Side-chain changes in a minibinder against a Paenibacillus DUF4145 domain-containing protein

Target sequence: MKRITNENFYKADELFSYFVKPNLQTGEEQKITESHLIELIDKLDLNEHIVPDIKEMLEVSKALFAYGYLYWSFLTLSLDQAFKAFEATVAHVHEKVYGSNYSEGNRVTLSAMIDRLSKRRIIDTEQKYKFHNIRKFRNMQAHPSFQAQLGLPSYDVLKNLCTEINSLFLILHNRSLSE

Starting binder: MTEIERKRERLRELRAAGDKEAIAAFYAELAEEFKRKTGDPTSDGIRFAPVFAGLLSPEQLVRIAFYVIDALKFAE

A model of the two together, with the target as the first chain:
Amino acid sequence: MKRITNENFYKADELFSYFVKPNLQTGEEQKITESHLIELIDKLDLNEHIVPDIKEMLEVSKALFAYGYLYWSFLTLSLDQAFKAFEATVAHVHEKVYGSNYSEGNRVTLSAMIDRLSKRRIIDTEQKYKFHNIRKFRNMQAHPSFQAQLGLPSYDVLKNLCTEINSLFLILHNRSLSE
Amino acid sequence: MTEIERKRERLRELRAAGDKEAIAAFYAELAEEFKRKTGDPTSDGIRFAPVFAGLLSPEQLVRIAFYVIDALKFAE
């Protein structure tokens, strides 16, 4: 793990020395640079229907991913932030559909929110399955011994979380148009 | 055939067979080798990559494995 010093503050994390990408035009291997990480987060589309607070959480997630160039563990921390944004999204949609995130004086759990959204057909069976898998993974991260450091492949998880968040806000938007 | 090419072929064979337990063992072995050669904790994330199966496509999971396999050629 990088020990941050005055000499290495702006230097790439040494773990990037194990990884290269092919130049698509020459086929030659290229070192991973900050430009590669910036290009990846630039491809993450966040639609206009995402509420400002959740959009800000996702922008922090993207920033953590990009700065993972300097500190490898930020690639994984970006996922922790995106999972929190996902949970906030489910809660936001559940509140809009059910009127409250409380039932009989108790906060509805994420698990119950997912099931309730499926019951109202806000999400389909495939989404319900996927959302429960996301919830189970987030619960595993609560364990001190768990480290889900994927490195650059963390991007695929981040992208898929952004896709699910976009989908939920689009569903909510389209529902409001039909009412 | 290089060790890298052999690892890639082994994963392709395991996926063709559909043996989920053997695939999980492959990722765990890969993670241990990467940790041993680099000393870096990224290996734990690689070990648990199959846990993401409900979030990641099969092709994305293979890319994670190939990404790490290819990195081993630069490890000590």

The site on the target includes an aromatic patch (Y18, F19, W72) and a hydrophobic stretch (I134, F137, M140, F146, L150, P153, V157), along with polar residues such as E14, E29, D156 and N160. All structures and binding outcomes here are predictions, with no experimental affinity measurements behind them. Each mutant is made from the best design so far, the incumbent, and compared with it. Changes always refer to binder residues.

1. Problem: In binder helix 3, G45 makes a backbone hydrogen bond with target Q147, while G54 only grazes target Y129, K130 and N133. What does G45K/G54Y do? Solution: Predicted binding is about the same, and the starting design stays. K45 rests against target A148 in place of the hydrogen bond, and Y54 meets target N133. Contacts elsewhere come and go, so gains may offset losses.

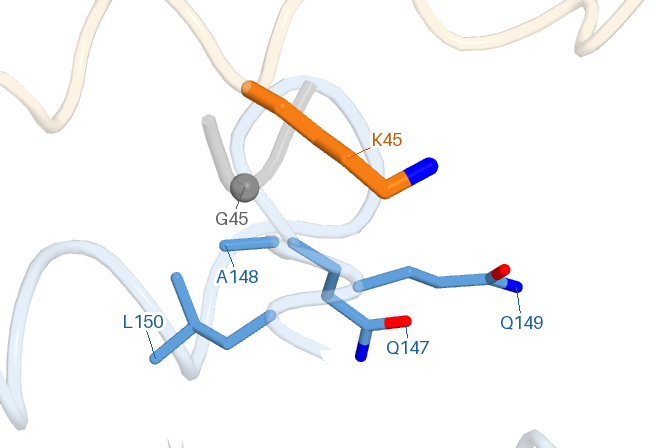
G45K near target Q147, A148, Q149 and L150, with the old residue gray, the new one orange and the target's residues blue. Here and below, any dashes link polar atoms that lie close in one sampled model; the text follows the consensus of the predictions, so the two can differ.

2. Problem: Binder T38, in helix 2, lies against target Y18, and binder F52, in helix 3, against target F137, L150 and V157. How does T38Y/F52V fare? Solution: It is expected to be a weaker binder and is dropped. No reliable complex emerges. Valine may be too short for the hydrophobic patch, or tyrosine too bulky beside Y18, but the two effects cannot be separated.

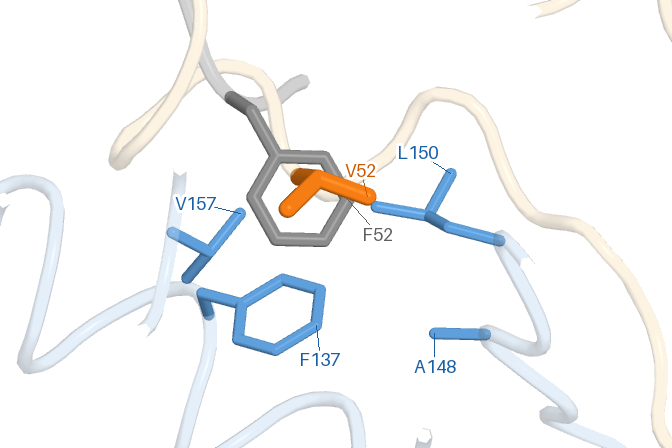
F52V laid onto the incumbent's pose, with target F137, A148, L150 and V157.

3. Problem: The side chain of binder L55, in helix 3, touches target I134, V157 and N160, and its backbone hydrogen-bonds to N160. What follows from L55T? Solution: The change is predicted to weaken binding and is not kept. Its placement is uncertain, but the shorter, more polar threonine probably covers this largely nonpolar surface poorly.

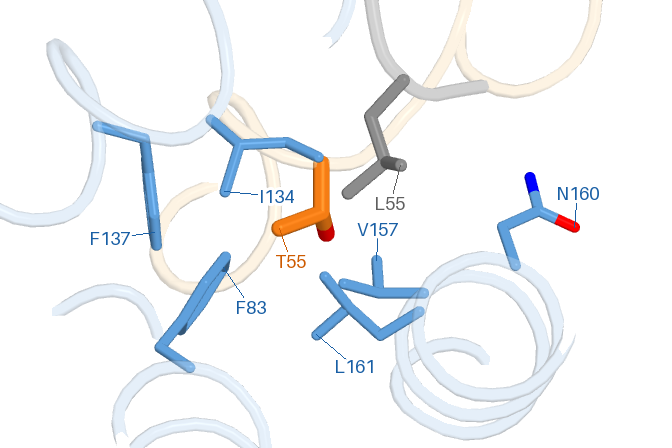
L55T superimposed on the incumbent's pose, among target F83, I134, F137, V157, N160 and L161.

4. Problem: Binder F34, in helix 2, contacts target F19, and binder F48, in helix 3, contacts target F146. What is the effect of F34V/F48T? Solution: Weaker binding is predicted, so the incumbent stands. The mutant cannot be positioned with confidence. Removing both aromatic pairings is a plausible cause, though neither change is tested alone.

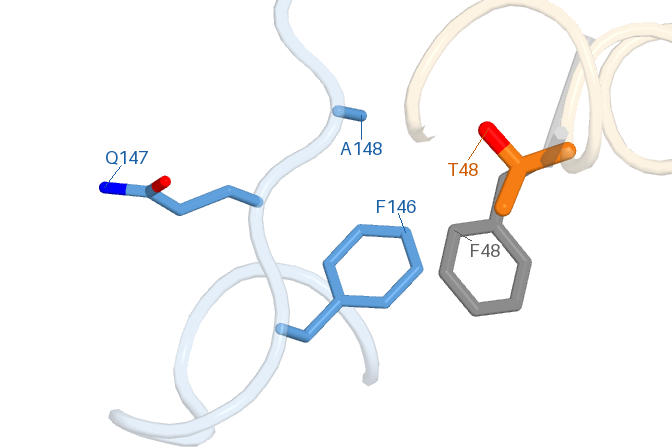
F48T beside target F146, Q147 and A148.

5. Problem: Binder loop residue D40 touches target L15. Binder Q60, in helix 4, leans on target D156 and hydrogen-bonds to target N160. How does D40W/Q60K compare? Solution: This mutant is expected to be a weaker binder and is set aside. Without a trustworthy structure the cause is conjecture: tryptophan may crowd the loop, or lysine may replace glutamine's hydrogen bond poorly.

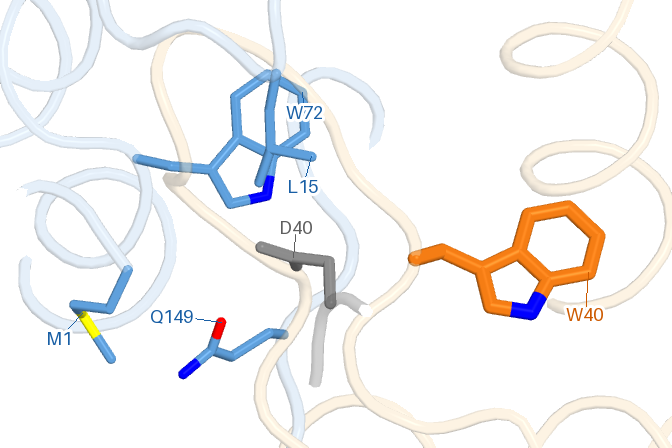
D40W laid onto the incumbent's pose, near target M1, L15, W72 and Q149.

6. Problem: Binder F74, in helix 4, sits against target Y18 and V20. What happens with F74W? Solution: Predicted binding is essentially unchanged, and phenylalanine stays. W74 touches Y18 but no longer V20, so the larger ring seems to add nothing useful.

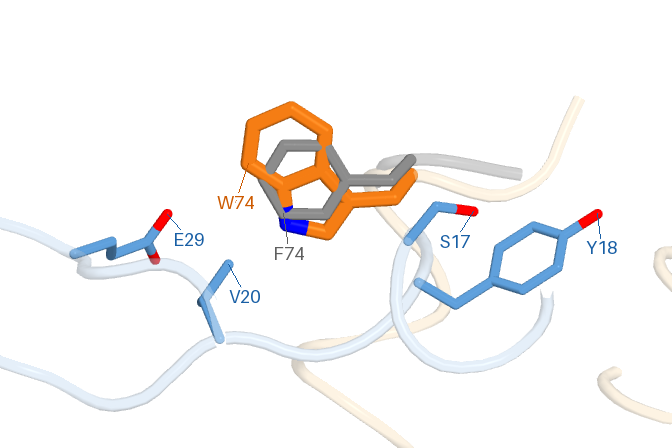
F74W with target S17, Y18, V20 and E29.

7. Problem: Binder Q60 contacts target D156 and hydrogen-bonds to target N160. What does Q60M do alone? Solution: It is predicted to weaken binding, and glutamine is retained. The new contacts are unresolved. Methionine is similar in length but lacks the amide, which suggests that the hydrogen bond matters.

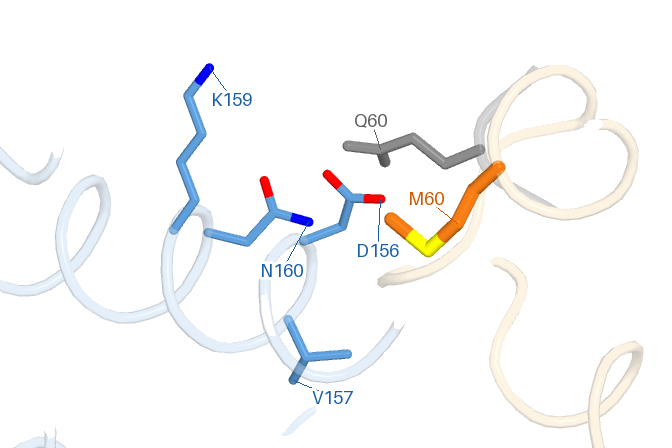
Q60M near target D156, V157, K159 and N160.

8. Problem: Binder L56, in the loop between helices 3 and 4, nestles against target D156 and V157. How does L56Y fare? Solution: The mutant is expected to be a weaker binder and is discarded. No dependable arrangement is found, perhaps because the long, rigid ring does not fit where leucine does.

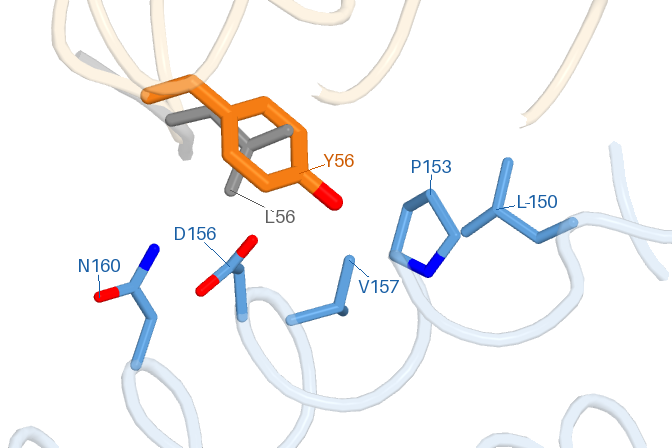
L56Y among target L150, P153, D156, V157 and N160.

9. Problem: The ring of binder F52 reaches target F137, L150 and V157. What comes of F52L? Solution: The change is predicted to strengthen binding greatly, and this mutant becomes the incumbent. L52 touches only L150, but the binder shifts, bringing its Y27, F34 and F48 against target P153, Y18 and F137, respectively. A smaller side chain that is still hydrophobic probably lets the wider interface seat better.

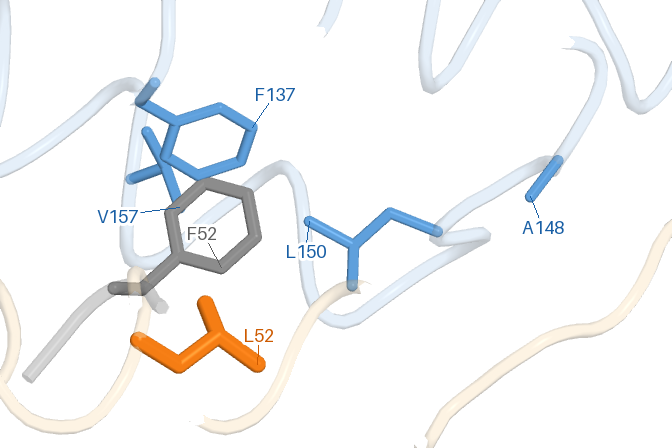
F52L with target F137, A148, L150 and V157.

10. Problem: In binder helix 4, K73 forms a salt bridge with target E29, and F74 contacts target Y18 and V20. What does K73R/F74V do? Solution: The mutant is expected to be a stronger binder, and both changes carry forward. R73 keeps the salt bridge, and V74 touches Y18. Arginine may pair better with the carboxylate, or valine may fit more easily, but the contacts do not explain the gain.

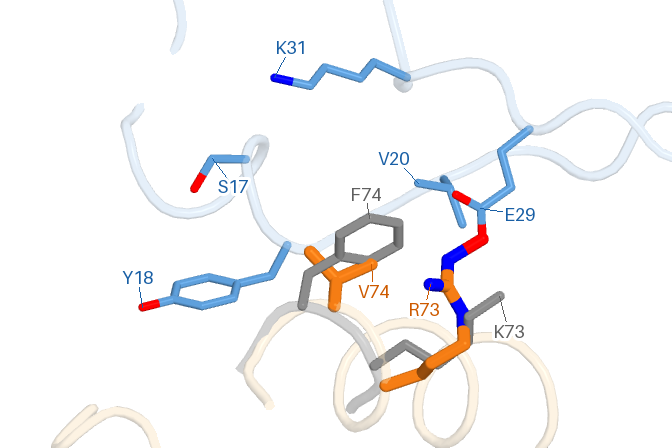
K73R/F74V near target S17, Y18, V20, E29 and K31.

11. Problem: Binder V74 and A75, at the end of helix 4, both rest on target Y18. What is the result of V74M/A75Q? Solution: The pair is predicted to weaken binding sharply and is rejected. M74 contacts target V20 instead, Q75 stays on Y18, and binder T42 loses a backbone hydrogen bond with target Q149. Longer side chains here may nudge the binder out of position.

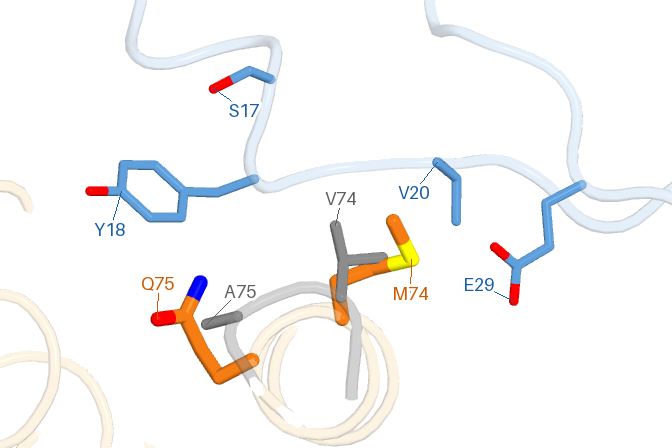
V74M/A75Q beside target S17, Y18, V20 and E29.

12. Problem: Binder F48 now touches target F137, M140, F146, A148, Q149 and L150, while binder I64, in helix 4, touches target P153. How does F48I/I64A compare? Solution: Predicted binding holds about level, so the incumbent remains. I48 retains F137, F146 and L150, and A64 still reaches P153. Both positions appear to tolerate smaller nonpolar residues, at least together.

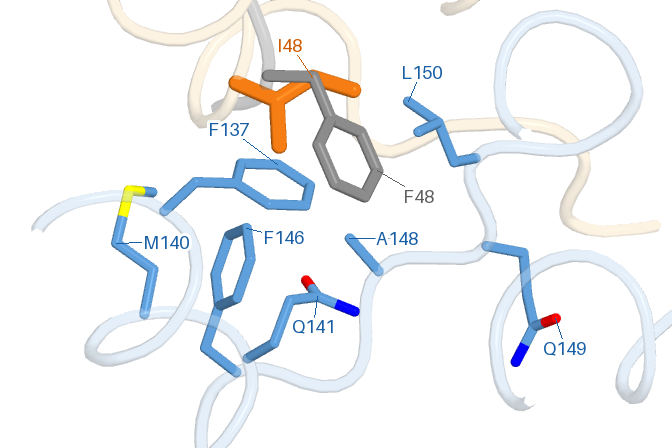
F48I among target F137, M140, Q141, F146, A148, Q149 and L150.

13. Problem: Binder D40 lies against target L15. What does D40K do? Solution: It is predicted to strengthen binding and joins the incumbent. K40 forms a salt bridge with target E14 and lies along target L15 and Y18. Nearby contacts rearrange, with binder S43 gaining a hydrogen bond to the backbone of target L150. Lysine probably suits this spot by offering both an opposite charge to E14 and a nonpolar stem.

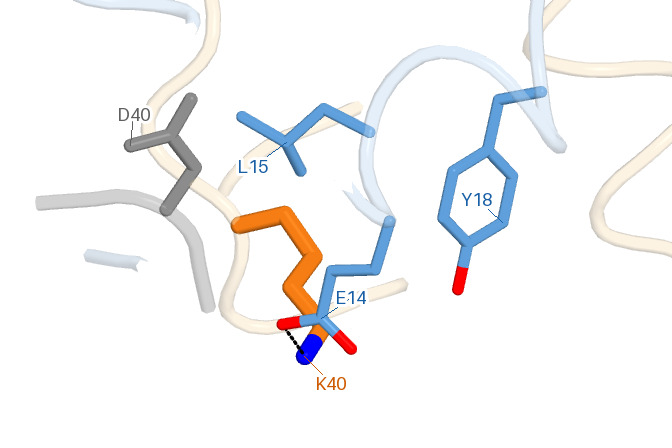
D40K with target E14, L15 and Y18.

14. Problem: Binder loop residue S43 hydrogen-bonds to the backbone of target L150, and binder L56 contacts target D156 and V157. What follows from S43R/L56A? Solution: This is expected to be a much weaker binder, and neither change is kept. Its position on the target is unclear. Arginine may disrupt the short polar contact, alanine may leave V157 uncovered, or both.

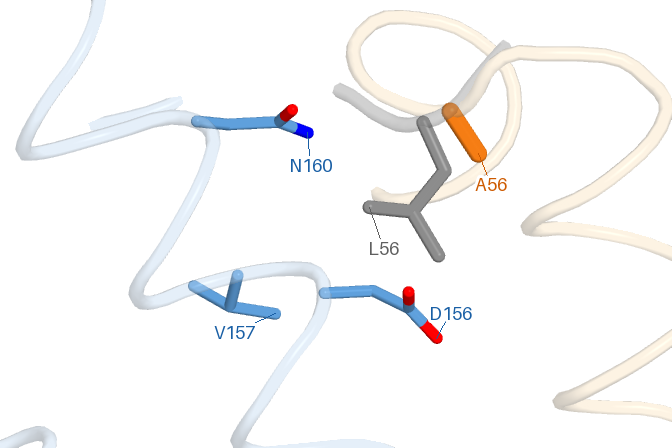
L56A near target D156, V157 and N160.

15. Problem: Binder loop residue T42 touches target L15, F19 and W72, with a backbone hydrogen bond to W72. Binder I64 touches target P153. How does T42L/I64N fare? Solution: The pair is predicted to strengthen binding and is adopted. L42 keeps the same partners, while N64 stays on P153 and adds a hydrogen bond to target D156. That bond, leucine's greater hydrophobicity, or both may account for the gain.

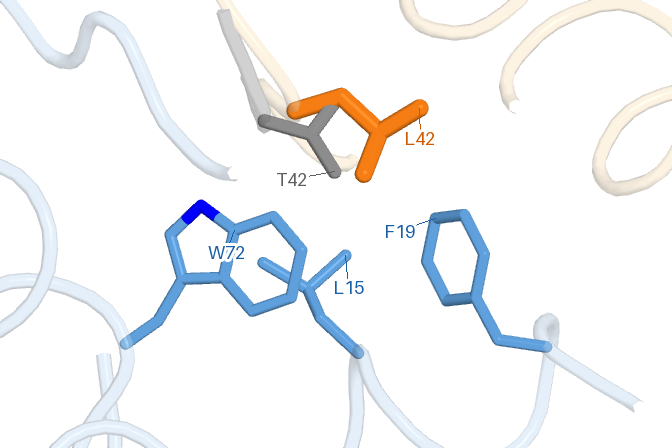
T42L against target L15, F19 and W72.

The best design carries D40K/T42L/F52L/I64N/K73R/F74V and is expected to be a much stronger binder than the start.

Final binder: MTEIERKRERLRELRAAGDKEAIAAFYAELAEEFKRKTGKPLSDGIRFAPVLAGLLSPEQLVRNAFYVIDALRVAE

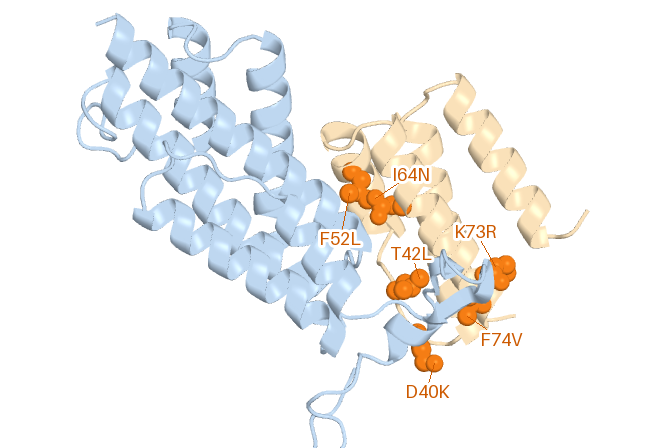
The final complex, with the target pale blue, the binder pale orange and the side chains that differ from the start as orange spheres.

Over the target's hydrophobic stretch, the predictions favor leucine at binder positions 52, 55 and 56, with phenylalanine or isoleucine at 48. Around target L15, Y18, F19 and W72, they favor binder F34, L42 and K40, whose charge pairs with target E14. Compact binder V74 and A75 cover target Y18, and neighboring binder R73 bridges to target E29. Target D156 and N160 are met by the polar binder residues Q60, R63 and N64. Support for the choices at binder positions 34, 42, 48, 64 and 73 to 75 rests on paired changes, and R63 is never varied.

The predictions disfavor threonine at binder position 55, tyrosine at 56 and loss of the amide at 60. They also argue against T38Y/F52V and F34V/F48T, and strongly against V74M/A75Q and S43R/L56A. Added bulk, as in G45K/G54Y or F74W, brings no predicted benefit.